The target was the Bacteriophage T5 Orf172 DNA-binding domain-containing protein, a bacterial protein or one domain of it: MSQNTLYIAEPIFSEKLQKFDSESAFPPIKKIGITTDHPERREKELLGTTSPVKISIVKAWTDIDARKVESMLHTILDNTRLDGEFFWDGNETLIEAVTDFIKAYHPEAKEIAISNDPDVSAATEVVQRKNAQRIYTEVIPVLDSLSIKYNITKNGKSVRFQLGQYNLAISGRTGDRYTLTIWSKTRTTEQTLSDFENSQELSANSSEDSNRKARIPMSRLTVIIESIKKYISTNVKGA

The starting design was a 68-residue minibinder: SERIFRVELDVTHDPRTDESSVRVRVFDEDGEIPLRDFTLSDEGISMSEALRDGIHAARLTITLLRAQ

The predicted pose of the binder on its target:
Amino acid sequence: MSQNTLYIAEPIFSEKLQKFDSESAFPPIKKIGITTDHPERREKELLGTTSPVKISIVKAWTDIDARKVESMLHTILDNTRLDGEFFWDGNETLIEAVTDFIKAYHPEAKEIAISNDPDVSAATEVVQRKNAQRIYTEVIPVLDSLSIKYNITKNGKSVRFQLGQYNLAISGRTGDRYTLTIWSKTRTTEQTLSDFENSQELSANSSEDSNRKARIPMSRLTVIIESIKKYISTNVKGA
Amino acid sequence: SERIFRVELDVTHDPRTDESSVRVRVFDEDGEIPLRDFTLSDEGISMSEALRDGIHAARLTITLLRAQ
Repeated sequence: MSQNTLYIAEPIFSEKLQKFDSESAFPPIKKIGITTDHPERREKELLGTTSPVKISIVKAWTDIDARKVESMLHTILDNTRLDGEFFWDGNETLIEAVTDFIKAYHPEAKEIAISNDPDVSAATEVVQRKNAQRIYTEVIPVLDSLSIKYNITKNGKSVRFQLGQYNLAISGRTGDRYTLTIWSKTRTTEQTLSDFENSQELSANSSEDSNRKARIPMSRLTVIIESIKKYISTNVKGA
Repeated sequence: SERIFRVELDVTHDPRTDESSVRVRVFDEDGEIPLRDFTLSDEGISMSEALRDGIHAARLTITLLRAQ
């Protein structure tokens, strides 16, 4: 019996490209695939292409029916499909959600360590540190200046904080913009959308399907967060 | 409080193609329009296997929705 490995990968800029543009992060795109080889060998194949954009495996699991799970993911996520087996993950939640799913429903699964090629491992760590550094250098000073408590996710790509009854996340730096996401543990998605439907800053900066999510310029982070904080305290019940 | 979802599963089998299918619809607790509506199909599997696949896909769907 062949053993299939399920993996989630993301595009990264090559080291040579990063030399010329060290500030940009790749858009929040994920590849969901399977391989019958050891994941380190598959990652080497993906990274061996002659391209300024490389594909880096971020998570992998074995000892599950990888073909079945991949097929389900591709079907469920079809509305966010780009090209082929690549999907838009604008709020950077896909890897964590799939990890949580596998932990909950596939306790037999083994998460595979992604590193048997020193050059591949080093490149992946550099990209992850750079993304965490961008959060630390660009977003954290804004939150500190506003006396807002926060936490950074384990992968370093997102910072989460609370304003009143709402949770907020800033993530997915692409170009000069971040994705801002707002949700509540006590209100439904529809209620949260209604809560912010008249917010000038969210409406003016929304690039997706709702006032719950917005693409915001890094240069306006302080102004936008202050505006949301004031809006919540003035206009939202229970703020 | 955790978001509550309602799931509807419709399993069928076409004896001409030996294909079993499961339609999975996931709703908000009080919703009338599904948040997700999709079908899984496979040849040579029983209706029981299709149902198990549908339940598994519903669990994955709910996990993805809760992460948003």

The site lay mainly on two helical stretches of the target. One presented K68, M72, L73, T75 and I76, and the other A97, F101 and Y105, making a largely nonpolar surface with a positive charge at its edge. The binder met it with F38 and L40 on its third strand and with one face of its helix, from D53 to T63. All structures and effects on binding described here came from computation rather than experiment.

In round 1, T39->I/D53->E shifted predicted binding unfavorably. Binder D53 had formed a salt bridge with target K68 and rested against M72. Glutamate still touched K68 but lost both the bridge and M72, while position 39 grazed target T75 as before. The longer acid probably misplaced its charge, although the mutations were not tested separately.

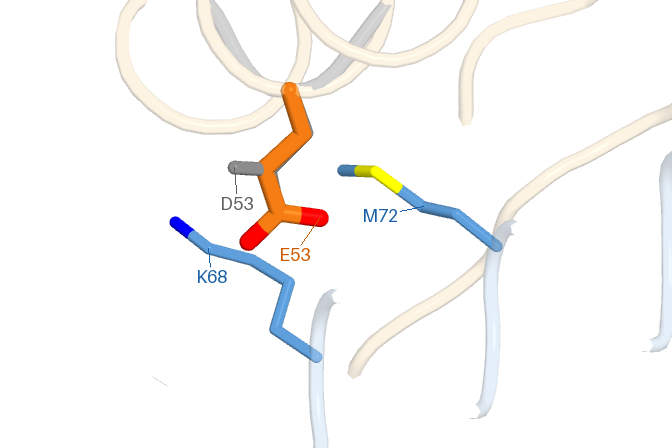
D53->E near target K68 and M72, with the old binder laid onto the new pose, the old side chain gray, the new one orange and target residues blue. The close-ups each come from a single predicted structure, whose polar contacts are dashed; some don't hold up in repeat predictions, and the text doesn't count them.

In round 2, predicted binding by the A57->W variant trailed that of the incumbent, the best design so far. The helix alanine had touched only target M72, whereas tryptophan also reached V69, L73, I76, F101 and Y105. The binder shifted, gaining contacts elsewhere, but its F38 and L40 left target T75 and the D53 salt bridge broke. The large ring apparently made room for itself at its neighbors' expense.

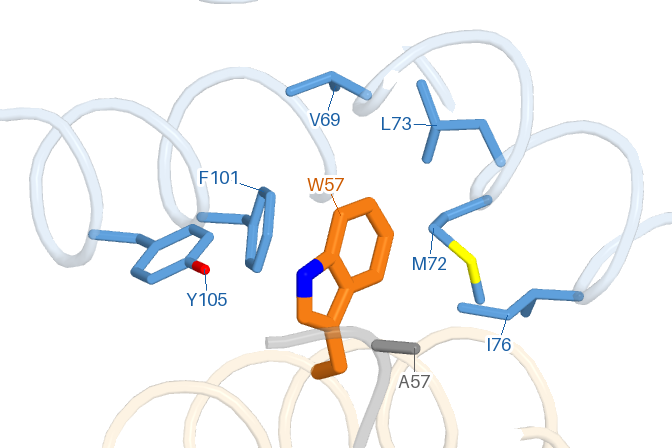
A57->W among target V69, M72, L73, I76, F101 and Y105.

In round 3, modelled binding after S20->T/F38->Y was stronger, and this variant became the incumbent. Position 20, on the second strand, made no lasting contact with the target in either form. Y38 lay against target T75 and I76 just as phenylalanine had. Tyrosine preserves the ring while adding a hydroxyl, but the contacts did not explain the gain or assign it to either mutation.

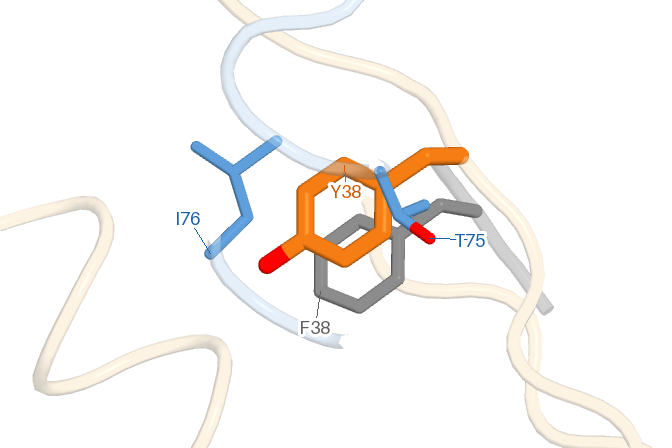
F38->Y beside target T75 and I76.

In round 4, after R36->K/Q68->D, the binder showed parity in predicted affinity with the incumbent, which was retained. On the third strand, R36 had only brushed target I76, while K36 hydrogen-bonded to the I76 backbone and to N79. The binder's terminal residue 68 stayed at the fringe of target N91 and T93. New hydrogen bonds brought no net benefit, perhaps because exposed polar groups are already well satisfied by water.

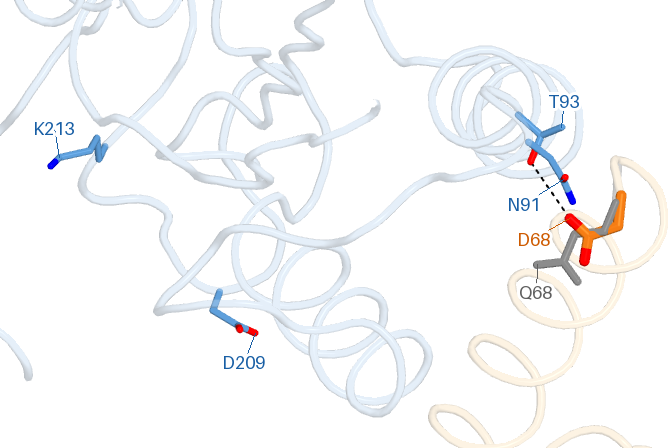
Binder Q68->D with target N91, T93, D209 and K213.

In round 5, A57->M, taken on its own, appeared to disfavor binding in the model. Methionine extended the alanine's contact from target M72 to T75 and I76. The binder moved, bringing its L64 onto I76 but pulling L40 off M72 and T75. As with tryptophan, added bulk at 57 seemed to displace the neighboring strand.

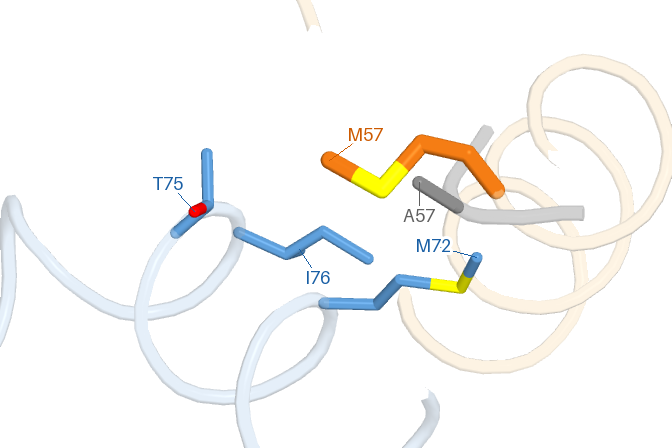
A57->M against target M72, T75 and I76.

In round 6, D30->R/D53->N/A57->F/L60->R shifted predicted binding sharply for the worse. No reliable placement of the binder emerged, so new contacts could not be read. Loop residue 30 had been outside the interface, but the other mutations removed the charge paired with target K68, enlarged position 57, and put a cation where leucine had met target L73, I76 and F101. Any of these could have contributed.

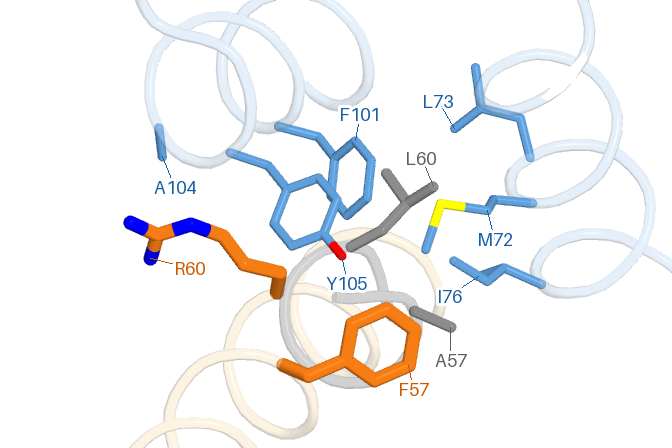
L60->R and A57->F with target M72, L73, I76, F101, A104 and Y105.

In round 7, computed binding by the D28->N/L40->A variant fell far behind that of the incumbent. Position 28, on the second strand, had no persistent target contact before or after. L40 had covered target M72 and T75, which alanine no longer reached, and the binder shifted. Loss of the leucine's nonpolar surface was the likelier cause.

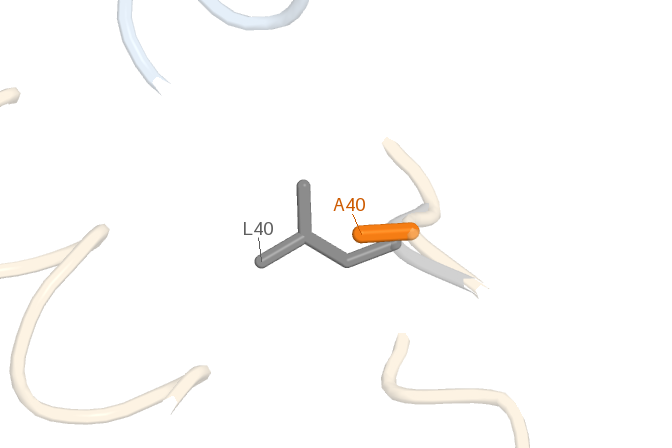
L40->A, with the old binder laid onto the new pose and no target residue near enough to draw.

In round 8, predicted binding after R36->Q/D53->G/A57->I/L60->G was much weaker, and the model could not place the binder with confidence. The glycines removed the side chains that had engaged target K68 and the L73, I76 and F101 patch, and glycine also tends to destabilize helices. With position 57 enlarged and the peripheral R36 replaced as well, no single cause could be isolated.

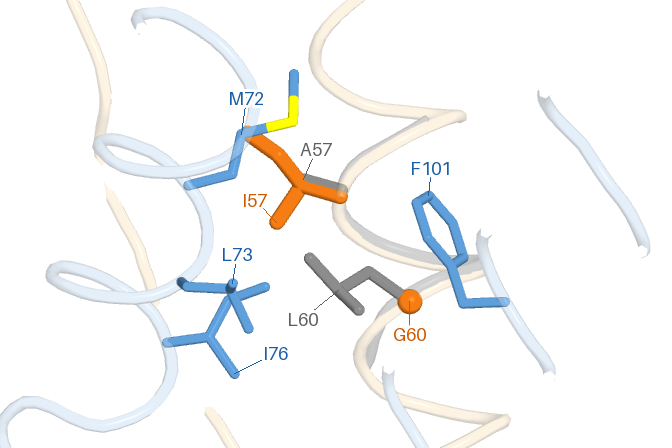
L60->G and A57->I near target M72, L73, I76 and F101, with the variant laid onto the earlier design's pose.

In round 9, after R59->W, the binder showed a gain in predicted affinity and became the incumbent. This helix arginine had leaned on target Y105, and tryptophan added D100 and F101, plausibly benefiting from a broad ring beside aromatic neighbors. The binder also repositioned. Its R36 hydrogen-bonded to target N79 and its D42 formed a salt bridge with K68, while D53 lost close packing with K68 and H56 lost M72 and a hydrogen bond to H106. The gain could have come from the ring, the new position or both.

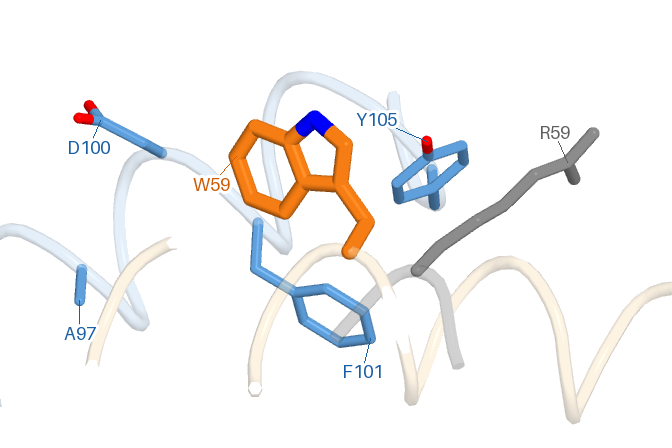
R59->W with target A97, D100, F101 and Y105.

In round 10, H56->V/A57->H appeared to disfavor modelled binding strongly, leaving no dependable bound arrangement. Binder H56 had lain against target F101 and Y105, and A57 against M72 and I76. Valine gave up a ring and suits helices poorly, while histidine put polar bulk into a close nonpolar contact. The result fitted the earlier enlargements of 57 without separating the two mutations.

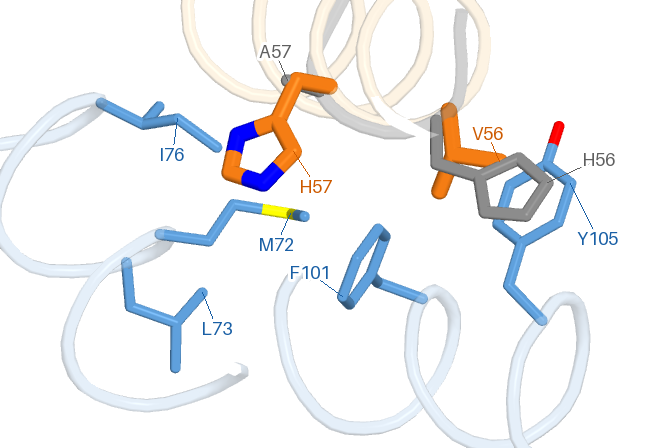
A57->H and H56->V near target M72, L73, I76, F101 and Y105, with the variant laid onto the earlier design's pose.

In round 11, S48->A left predicted binding about where it was and was not kept. Neither residue at this helix position engaged the target consistently. Binder R36 gained a hydrogen bond to the backbone of target T75, without evident benefit.

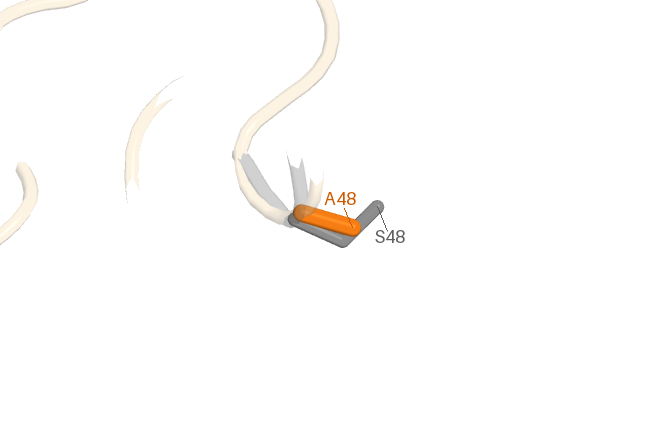
S48->A, with the old binder laid onto the new pose and no target residue within drawing range.

In round 12, predicted binding by the Y38->A/H56->Y variant trailed far behind that of the incumbent, and its position on the target was uncertain. Alanine removed the strand ring that had covered target T75 and I76, while tyrosine enlarged the helix residue facing F101 and Y105. A gap at one position, crowding at the other, or both might have been responsible.

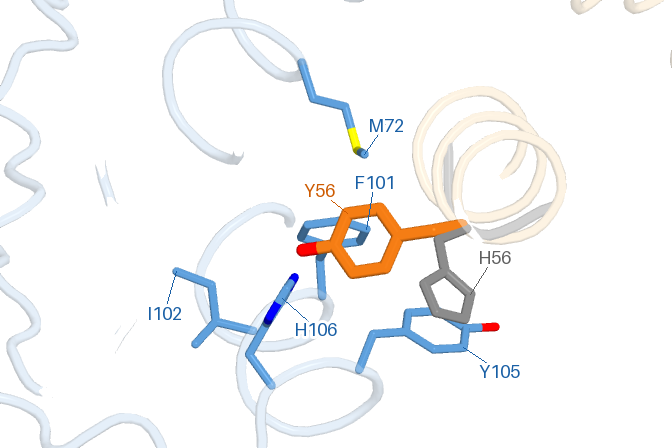
H56->Y near target M72, F101, I102, Y105 and H106, with the variant laid onto the earlier design's pose.

In round 13, computed binding after H56->A/T61->A was weaker. A56 still touched target F101 and Y105, and helix position 61 still skimmed I76. Binder Y38 gained a hydrogen bond to the I76 backbone, but R36 lost its bonds to that backbone and N79. Smaller side chains may have filled the interface less well, though the lost bonds offered another explanation.

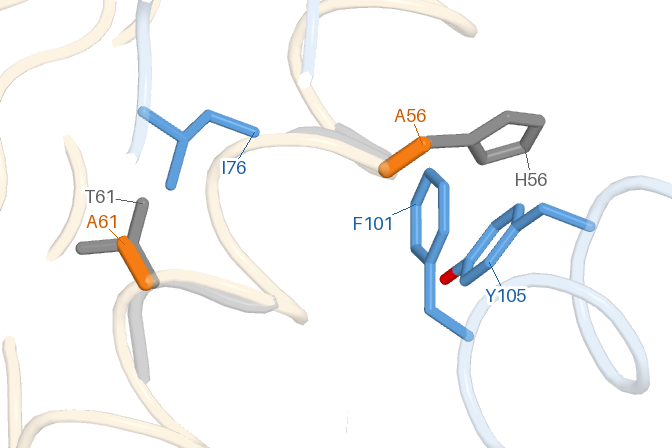
H56->A and T61->A with target I76, F101 and Y105.

In round 14, after S46->T, the binder's predicted affinity was on a par with that of the incumbent, which stayed in place. The binder shifted, but this loop position had no regular contact with the target as either serine or threonine.

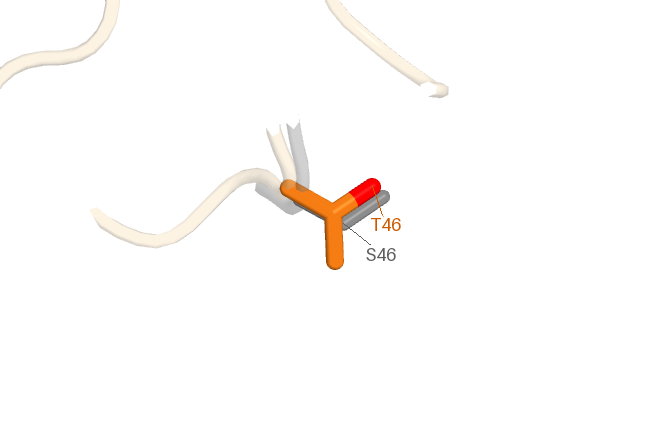
S46->T, with no target residue close enough to show.

In round 15, E2->L/T12->S/E43->Y/L51->N appeared to favor binding in the model, and all four mutations were carried forward. Positions 2, 12 and 51, in a loop, the first strand and the helix, remained off the interface. On the third strand, Y43 lightly touched target K68 and M72, which glutamate had not engaged. So faint a contact did little to explain the gain, and no mutation could be credited alone.

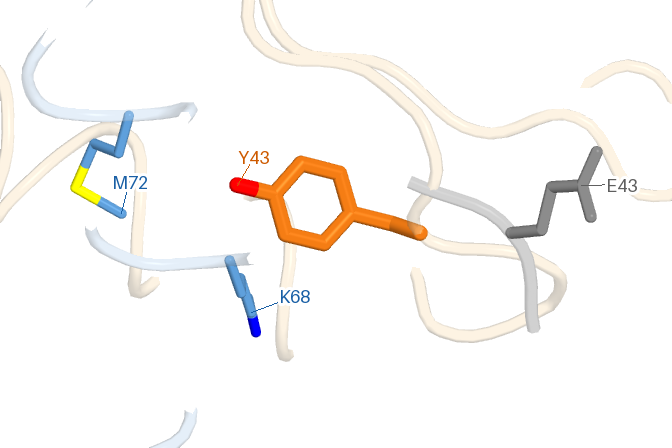
E43->Y near target K68 and M72, with the old binder laid onto the new pose.

In round 16, W59->R shifted predicted binding favorably and gave a new incumbent. The tryptophan's contacts with target D100, F101 and Y105 disappeared, and arginine made no lasting replacement. Instead the binder moved, so that its D42 lay against target K68 and its R52 against Y105, hydrogen-bonding to that residue's backbone. This reversed round 9, but in a sequence altered by round 15. The preferred residue at 59 therefore seemed to depend on the rest of the binder and how it sat.

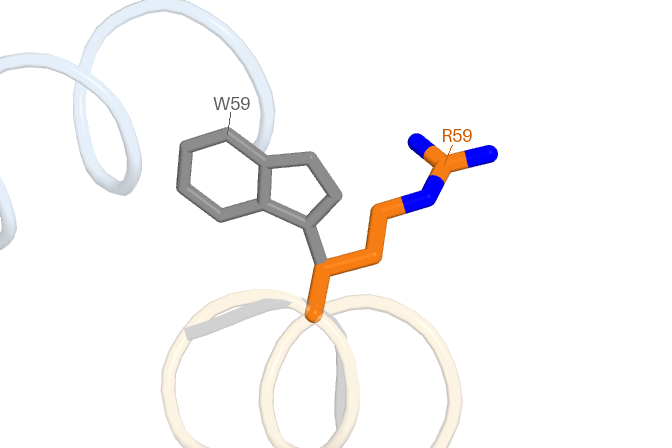
W59->R, with the old binder laid onto the new pose and no target residue near enough to appear.

The round 16 design was the best overall, with a confidently modelled interface and predicted binding far better than at the start. It carried E2->L/T12->S/S20->T/F38->Y/E43->Y/L51->N: SLRIFRVELDVSHDPRTDETSVRVRVFDEDGEIPLRDYTLSDYGISMSEANRDGIHAARLTITLLRAQ

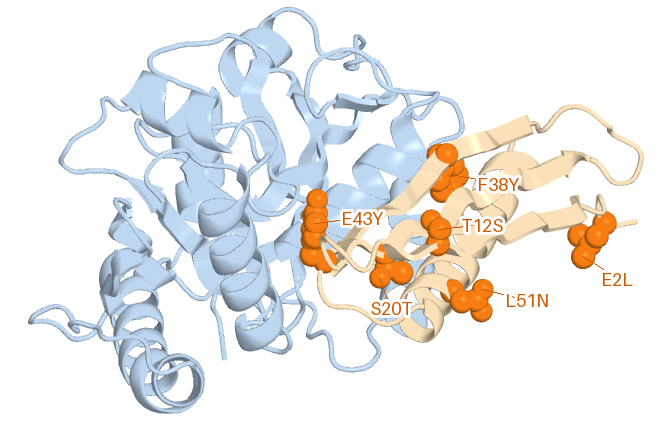
The whole final complex, with the target pale blue, the binder pale orange and side chains that differ from the start as orange spheres.

The predictions favored a binder that covered the target's nonpolar surface with side chains of fitting size. On the strand, that meant an aromatic residue at 38 over target T75 and I76, and leucine at 40 over M72 and T75. On the helix, it meant histidine at 56 against target F101, A104 and Y105, a small alanine at 57 against I76, and leucine at 60 against I76, A97 and F101. Polar groups lined the rim: binder D42 and D53 paired with target K68, R36 bonded to N79 and the T75 and I76 backbone, and R52 and D53 bonded to Y105. Binder T63 and A67 extended the interface to target A97, T93 and N91.

The predictions argued most directly against bulk at 57, where even additional contacts came with weaker modelled binding. On the less certain evidence of combined mutations, they also disfavored trimming 38 or 40, replacing D53 or H56, and putting a charge or glycine at 60. Position 59 had no fixed preference and was best judged together with the rest of the design.